# Substitutions in a nanobody against a Rap1a immunity protein domain

The target is a Rap1a immunity protein domain-containing protein from Bacteroidota.

Target sequence: MKKLITIIVLTLCTSVTFAQDFSDLANQKLKKVDSYKPAETKVLECVNYLFETPFDKNDLNRAVAQAYIIQWMTGTPDHSFALDSNAMELTKGSTDLFALFMAAMTKVVLEQPNQKLSNEAIYKQAEALLVSYCSDSNNKLKPSKKIKKLIKATE

Starting nanobody, numbered sequentially along the chain: EVQLVESGGGLVQPGGSLTLSCAASGFDFEYYVMAWYRQAPGKKRELVAGIVMFNVTKYMDSVKGRFTISRDNAKNSVYLQMNSLRAEDTAVYYCARNDLGTYKYNEKYYSWGQGTLVTVSS

Backbone model:
Amino acid sequence: MKKLITIIVLTLCTSVTFAQDFSDLANQKLKKVDSYKPAETKVLECVNYLFETPFDKNDLNRAVAQAYIIQWMTGTPDHSFALDSNAMELTKGSTDLFALFMAAMTKVVLEQPNQKLSNEAIYKQAEALLVSYCSDSNNKLKPSKKIKKLIKATE
Amino acid sequence: EVQLVESGGGLVQPGGSLTLSCAASGFDFEYYVMAWYRQAPGKKRELVAGIVMFNVTKYMDSVKGRFTISRDNAKNSVYLQMNSLRAEDTAVYYCARNDLGTYKYNEKYYSWGQGTLVTVSS
């Protein structure tokens, strides 16, 4: 009963669901320079899963998805992700916020493949994604002090 | 202040094993890319292994299958298990932390320990 309801809800909410079988990614290594570009479709599926489901530190599918995104980010020759003190302040006190912010930057970049986005534009769009995710109480991810201020500023 | 203190280097015979340790302090350890680099006499410093959040790892080709990088976030420590050591593994090994920037294995943006000498010789 609950699994049938969960499947129906996930199908209605996203095309990226538990049916993506992220468990196979746990042992998949991106080793060669030409493996990163083909992986971008799966990376975006992982990113969308994270933003389309509530935070749960015990969700192994989230953990596998995060690890795959990070492996891709650090190795891809096609993209560079600028991180600075603004990112650290935005996510201060939570590695979960920091990891989701990195996923947000990946989402911004991969969903706009035909644009040369500035580092500032990537940051602002990723910030907005993270703030939006945190502002929905159903997502159950505790915002930082900075994110709380940003949520207030839009109310 | 960022501090990285390596230990565990020494003299070992070919085919032997060593475990290098790096004790880190002065930063929120779990957030950062950590790496082991090495510099052999007369050679440029090179990436040996790196580790990121969620235990995502990278190795140079010549050490794959022989070396294992790991981290313990509770102890703010990074380890390099080195097995099946060879003479060409002789080098000073450096623990390194990415100082942000591009979140890549780019030595330009790293903070460094003092190094620990590994000598592989009969």

All structures and effects on binding are computed predictions, not measurements.

## Ile54 and Ala102

Isoleucine in place of the binder's Phe54, with alanine in place of Thr102, is predicted to diminish binding sharply. Phe54 in CDR2 lies against helical target residues Gln66, Ala67, Ile70 and Ala99, whereas Thr102 in CDR3 hardly reaches the target. Losing the ring is the likelier cause, but no reliable pose emerges.

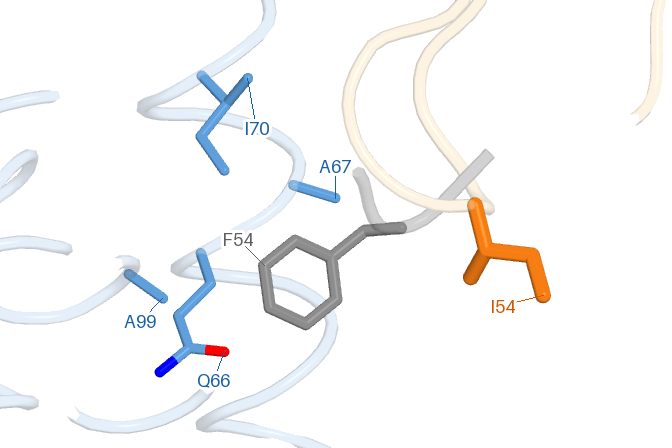
Isoleucine (orange) in place of Phe54 (gray), with target Gln66, Ala67, Ile70 and Ala99 (blue). Dashes in these pictures mark polar contacts in a single prediction; some don't hold up in repeat predictions, and the text doesn't count them.

## Thr30, Leu56 and Asn105

Threonine in place of Glu30, leucine in place of Val56 and asparagine in place of Tyr105 greatly diminish predicted binding. Val56 in CDR2 fits against target Ala67, Ile70 and Gln71, where leucine may be too long. The uncertain pose leaves the cause open.

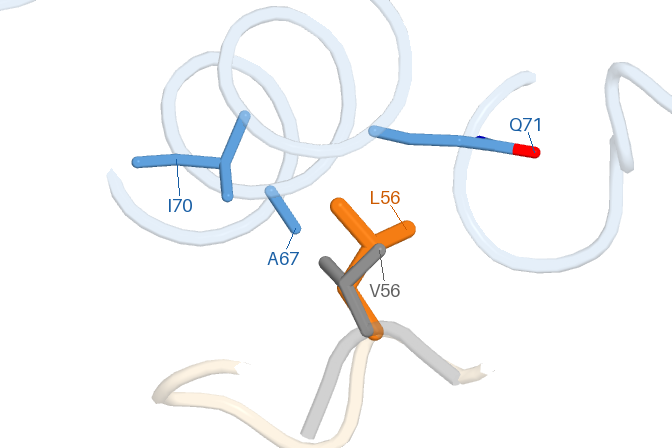
Leucine in place of Val56, overlaid on the earlier pose, with target Ala67, Ile70 and Gln71.

## Ile31 and Leu56

With isoleucine in place of Tyr31 and leucine in place of Val56, modelled binding falls steeply. Tyr31 in CDR1 covers target Met88, Ser94, Thr95 and Phe98 and hydrogen-bonds to the target backbone. Isoleucine probably cannot span that patch, although Leu56 may contribute and the candidate cannot be placed reliably.

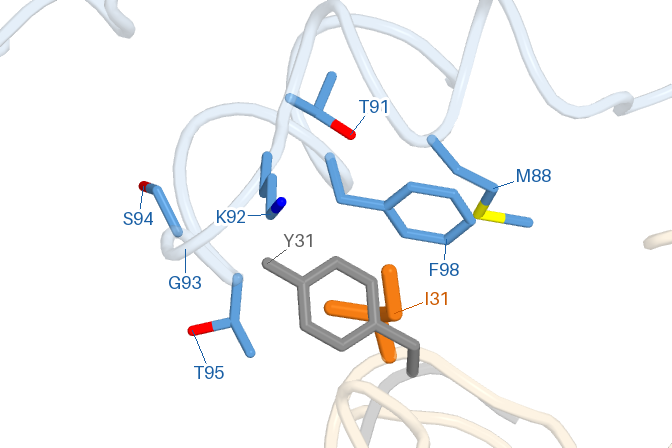
Isoleucine in place of Tyr31, near target Met88, Ser94, Thr95 and Phe98.

## Phe30 and Phe101

Phenylalanine in place of both Glu30 and Gly101 is predicted to boost binding, making this candidate the current lead. Position 30 still rests on target Thr95, while Phe101 in CDR3 reaches a largely hydrophobic patch of target Ile70, Met73, Thr74, Phe81, Leu83 and Met102. The pose shifts: position 101's backbone hydrogen bond moves from target Leu83 to Phe81, and binder Tyr31 loses its hydrogen bonds. Burying the new ring plausibly outweighs that loss.

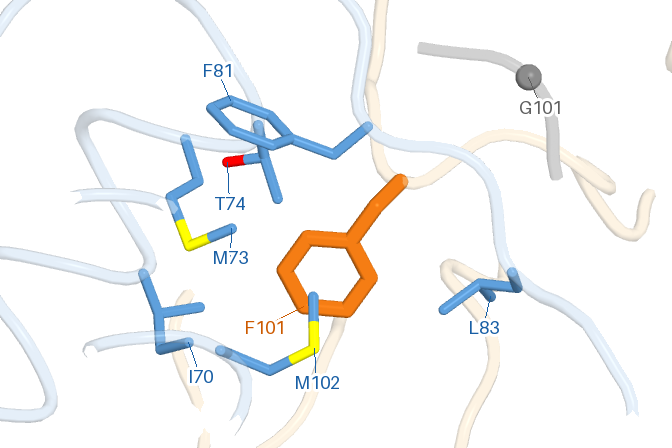
Phenylalanine in place of Gly101, with the old binder overlaid on the new pose, near target Met73, Phe81 and Leu83.

## Lys101 and Arg103

Lysine in place of Phe101 and arginine in place of Tyr103 are expected to diminish binding severely. No dependable pose results, but burying a charge in the hydrophobic patch would probably be costly.

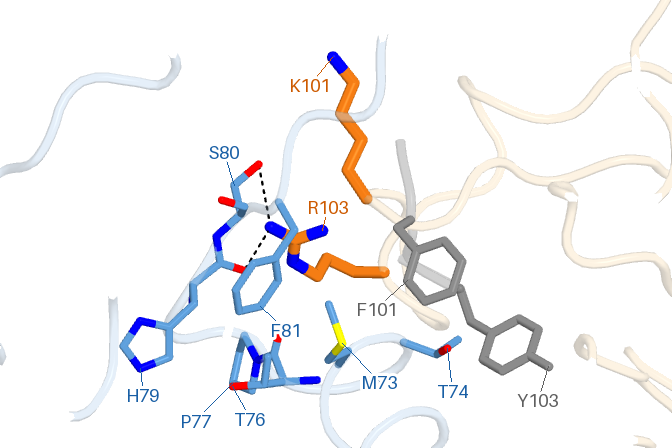
Lysine and arginine in place of Phe101 and Tyr103, near target Met73, Thr74 and Phe81.

## Ile100 and Ala101

A candidate with isoleucine in place of Leu100 and alanine in place of Phe101 has much weaker predicted binding. Its pose is unresolved. Alanine would leave most of the patch uncovered, and isoleucine might disturb contact with target Ala82.

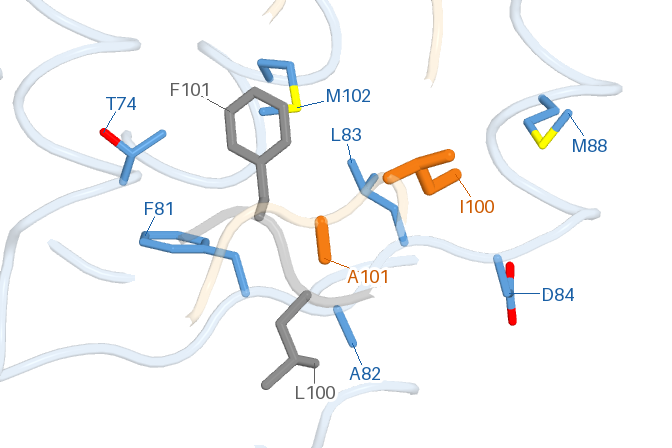
Isoleucine and alanine in place of Leu100 and Phe101, near target Phe81, Ala82 and Leu83.

## Ala31, Tyr100 and Ser101

Alanine in place of Tyr31, tyrosine in place of Leu100 and serine in place of Phe101 are predicted to diminish binding greatly. Removing rings from both the target's Met88/Phe98 surface and its Met73/Phe81 patch may explain why no clear pose forms.

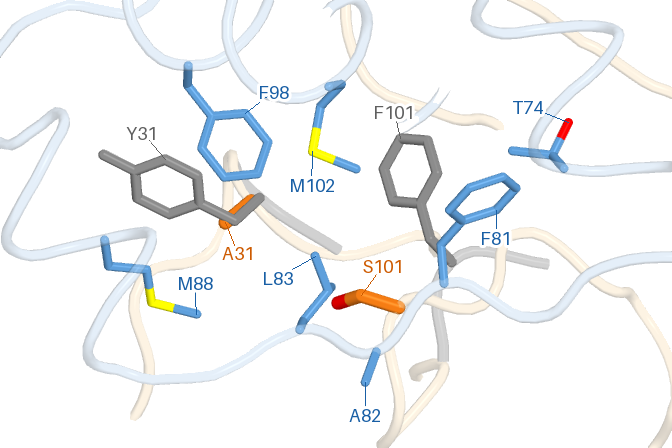
Alanine and serine in place of Tyr31 and Phe101, overlaid on the earlier pose, near target Phe81, Met88 and Phe98.

## Asp56, Ile100 and Asn103

With aspartate in place of Val56, isoleucine in place of Leu100 and asparagine in place of Tyr103, computed binding drops sharply. The pose is uncertain, but aspartate would bring a charge against nonpolar target Ala67 and Ile70, and asparagine removes the ring beside target Thr74.

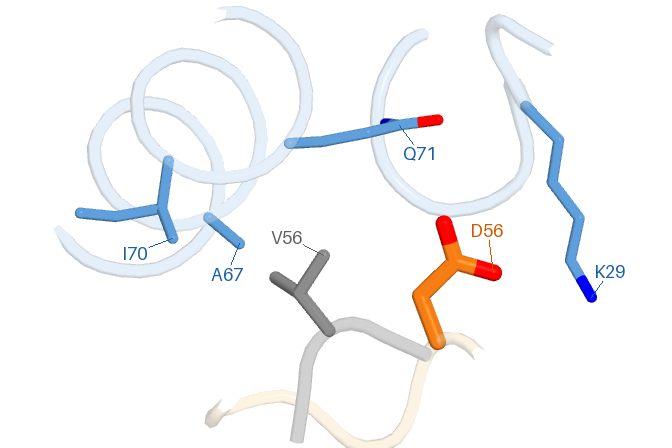
Aspartate in place of Val56, near target Lys29, Ala67, Ile70 and Gln71.

## Tyr57, Phe99 and Gln102

Tyrosine in place of Thr57, phenylalanine in place of Asp99 and glutamine in place of Thr102 strongly diminish expected binding. Thr57 and Asp99 only graze the target, while Thr102 hydrogen-bonds to the backbone of target Thr74. Crowding or loss of that bond could be responsible, though no trustworthy pose is available.

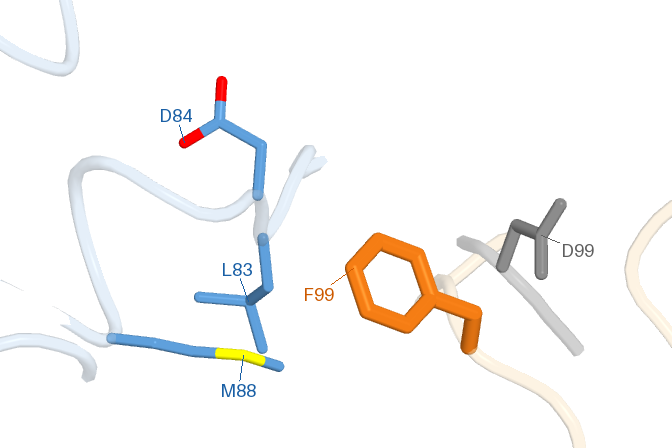
Phenylalanine in place of Asp99, near target Leu83, Asp84 and Met88.

## Gly101 and Phe103

Glycine in place of Phe101, with phenylalanine in place of Tyr103, is predicted to diminish binding severely. The pose shifts and Phe103 takes over target Met73, Leu83 and Met102. That apparently does not offset losing the side chain at 101 and these positions' backbone hydrogen bonds to target Phe81 and Thr74.

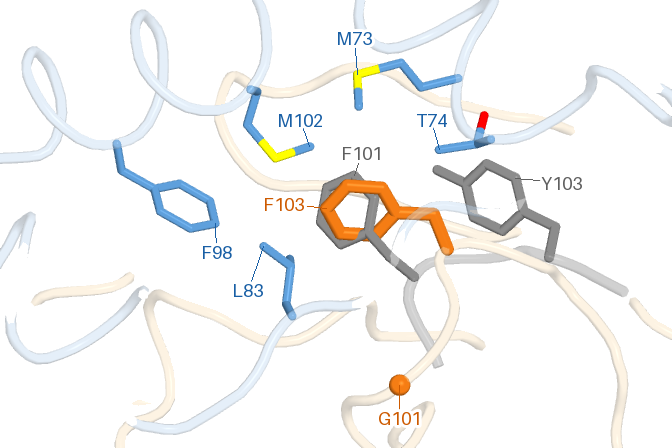
Glycine and phenylalanine in place of Phe101 and Tyr103, with the old binder overlaid on the new pose, near target Met73, Thr74 and Leu83.

## Arg30 and Phe31

Arginine in place of Phe30 and phenylalanine in place of Tyr31 boost predicted binding, and both enter the current lead. Arg30 only brushes the target. Phe31 keeps target Met88 and Phe98 and adds Ser94 and Thr95, while binder Phe101 gains target Phe98. Tyr31 no longer hydrogen-bonds to the target in the preceding lead, so shedding its hydroxyl may allow closer packing.

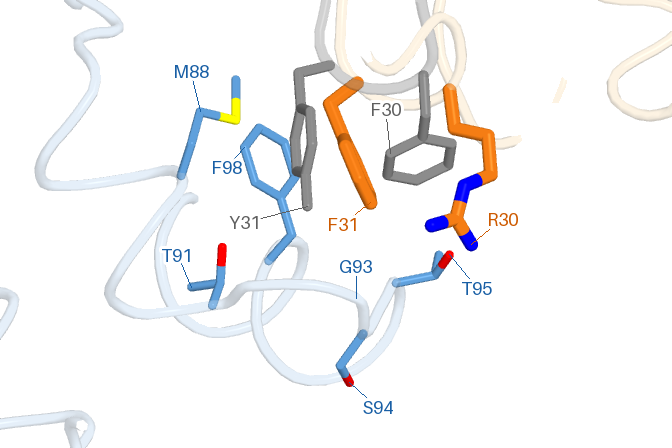
Arginine and phenylalanine in place of Phe30 and Tyr31, near target Met88, Thr95 and Phe98.

## Val101 and Ser102

Valine in place of Phe101 and serine in place of Thr102 are predicted to diminish binding. Valine holds the core of the patch but gives up target Ile70, Thr74 and Phe98, and serine loses the hydrogen bond to target Thr74. Either loss could matter.

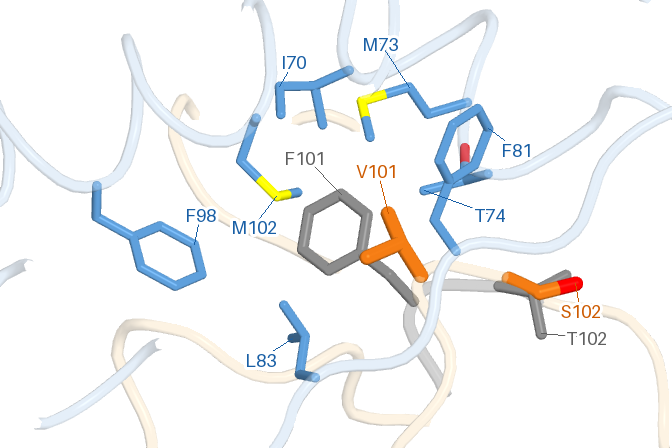
Valine and serine in place of Phe101 and Thr102, near target Met73, Thr74 and Phe81.

## Ile32, Ile56 and Asn103

With isoleucine in place of both Tyr32 and Val56, and asparagine in place of Tyr103, modelled binding is far weaker. The rings that meet target Met88 and Thr74 disappear and position 56 grows, but an unsettled pose obscures which change matters.

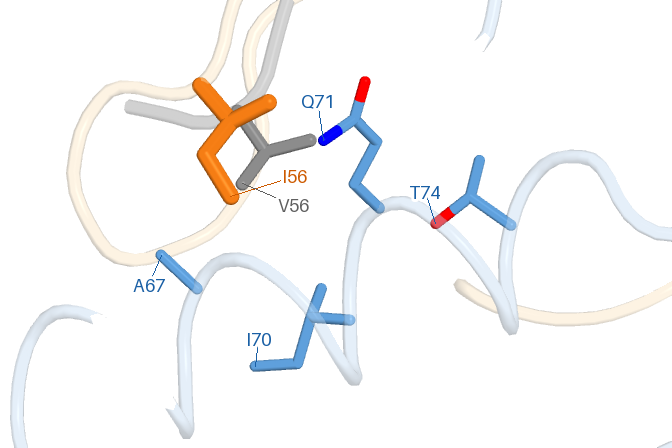
Isoleucine in place of Val56, near target Ala67, Ile70, Gln71 and Thr74.

## Thr30 and Val54

Threonine in place of Arg30 and valine in place of Phe54 are expected to diminish binding greatly. No convincing pose emerges. Like isoleucine earlier, valine at 54 is probably too small to cover the target's helical surface.

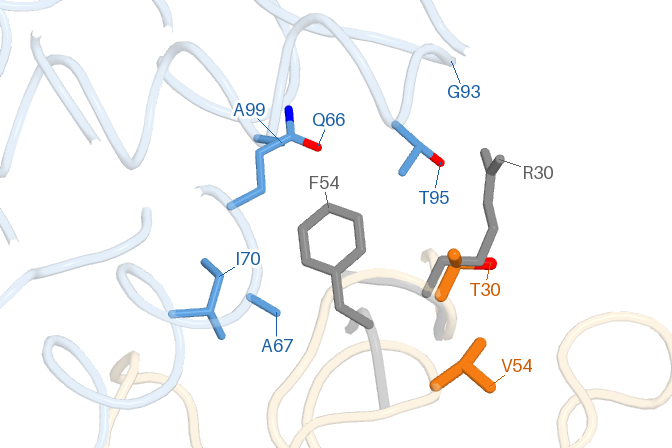
Threonine and valine in place of Arg30 and Phe54, overlaid on the earlier pose, near target Gln66, Ile70 and Thr95.

## Val29, Val101 and Phe103

Valine in place of both Phe29 and Phe101, with phenylalanine in place of Tyr103, is predicted to boost binding, and this candidate becomes the current lead. Val101 retains target Met73, Phe81, Leu83 and Met102, and Phe103 preserves the packing and backbone bond with target Thr74. Binder Val52 gains target Ile70, while binder Arg30 and Met53 settle against target Thr95.

Val29 makes no lasting contact, so the contacts do not explain any role it has. The contrast with the earlier Val101 candidate could reflect Val29, Phe103 or the retained Thr102.

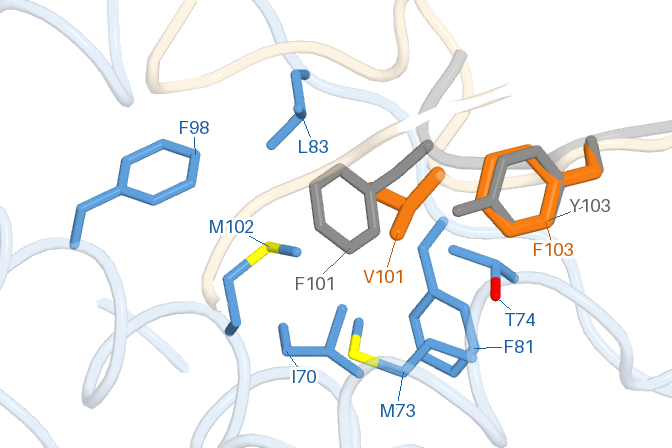
Valine and phenylalanine in place of Phe101 and Tyr103, near target Met73, Thr74, Phe81 and Leu83.

## Ile53 and Leu54

Isoleucine in place of Met53 and leucine in place of Phe54 diminish computed binding. Ile53 gains target Ile70 and Met102, but both positions lose target Ala99, and Leu54 also loses target Ala67. A flat ring may cover these small residues better.

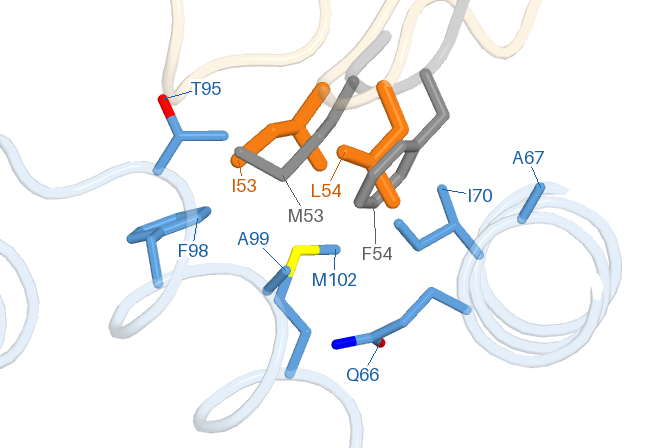
Isoleucine and leucine in place of Met53 and Phe54, near target Ala67, Ile70 and Ala99.

## Phe53 and Gly104

With phenylalanine in place of Met53 and glycine in place of Lys104, predicted binding falls steeply. Phe53 keeps the same partners and Lys104 is peripheral, so their contacts explain little. Ring bulk or a looser CDR3 may act indirectly, as binder Arg30, Phe31 and Val52 each lose an interaction.

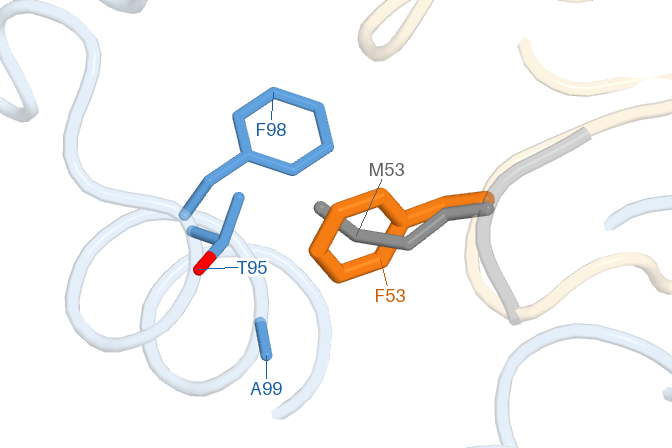
Phenylalanine in place of Met53, near target Thr95, Phe98 and Ala99.

## Gln30 and Leu103

Glutamine in place of Arg30 and leucine in place of Phe103 are predicted to diminish binding sharply. In the current lead, Arg30 hydrogen-bonds to the backbone of target Gly93 and lies against target Thr95, which the shorter glutamine only skims. Leu103 keeps the backbone bond to target Thr74 but loses the packing, so both substitutions may contribute.

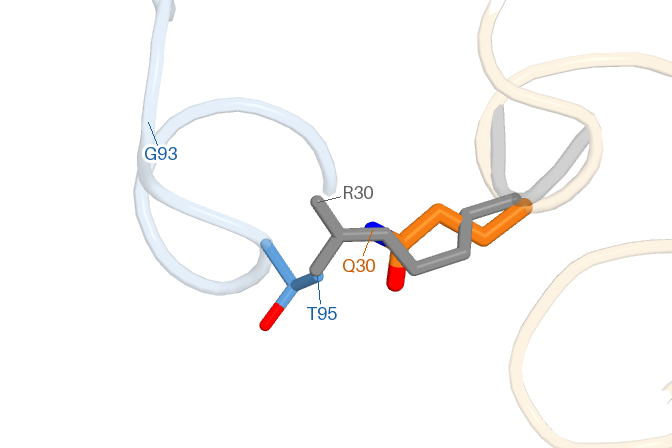
Glutamine in place of Arg30, near target Gly93 and Thr95.

## The resulting design

The best candidate carries Val29, Arg30, Phe31, Val101 and Phe103, and is predicted to bind far better than the starting nanobody.

Final sequence: EVQLVESGGGLVQPGGSLTLSCAASGFDVRFYVMAWYRQAPGKKRELVAGIVMFNVTKYMDSVKGRFTISRDNAKNSVYLQMNSLRAEDTAVYYCARNDLVTFKYNEKYYSWGQGTLVTVSS

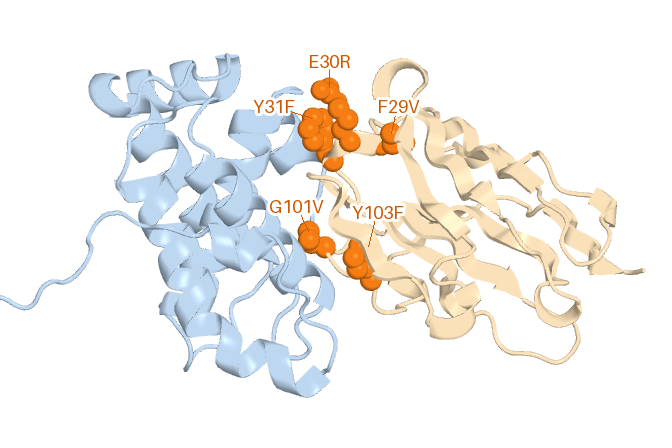
The final complex, with the target pale blue, the binder pale orange and substituted side chains as orange spheres.

## What the predictions favor

The predictions favor hydrophobic packing supported by hydrogen bonds to the target backbone, although no substitution is tested alone. In CDR3, they favor valine or phenylalanine at 101, against target Met73, Phe81, Leu83 and Met102, with binder Thr102 and an aromatic residue at 103 holding target Thr74. In CDR1, Phe31 suits target Met88 and Phe98, and binder Arg30 reaches target Gly93. In CDR2, flexible Met53, aromatic Phe54 and compact Val56 cover the target's helical surface.

Candidates fare worse with a charged or very small residue at 101, without a ring at 31, 54 or 103, with a larger or charged residue at 56, or with Met53 or Thr102 replaced.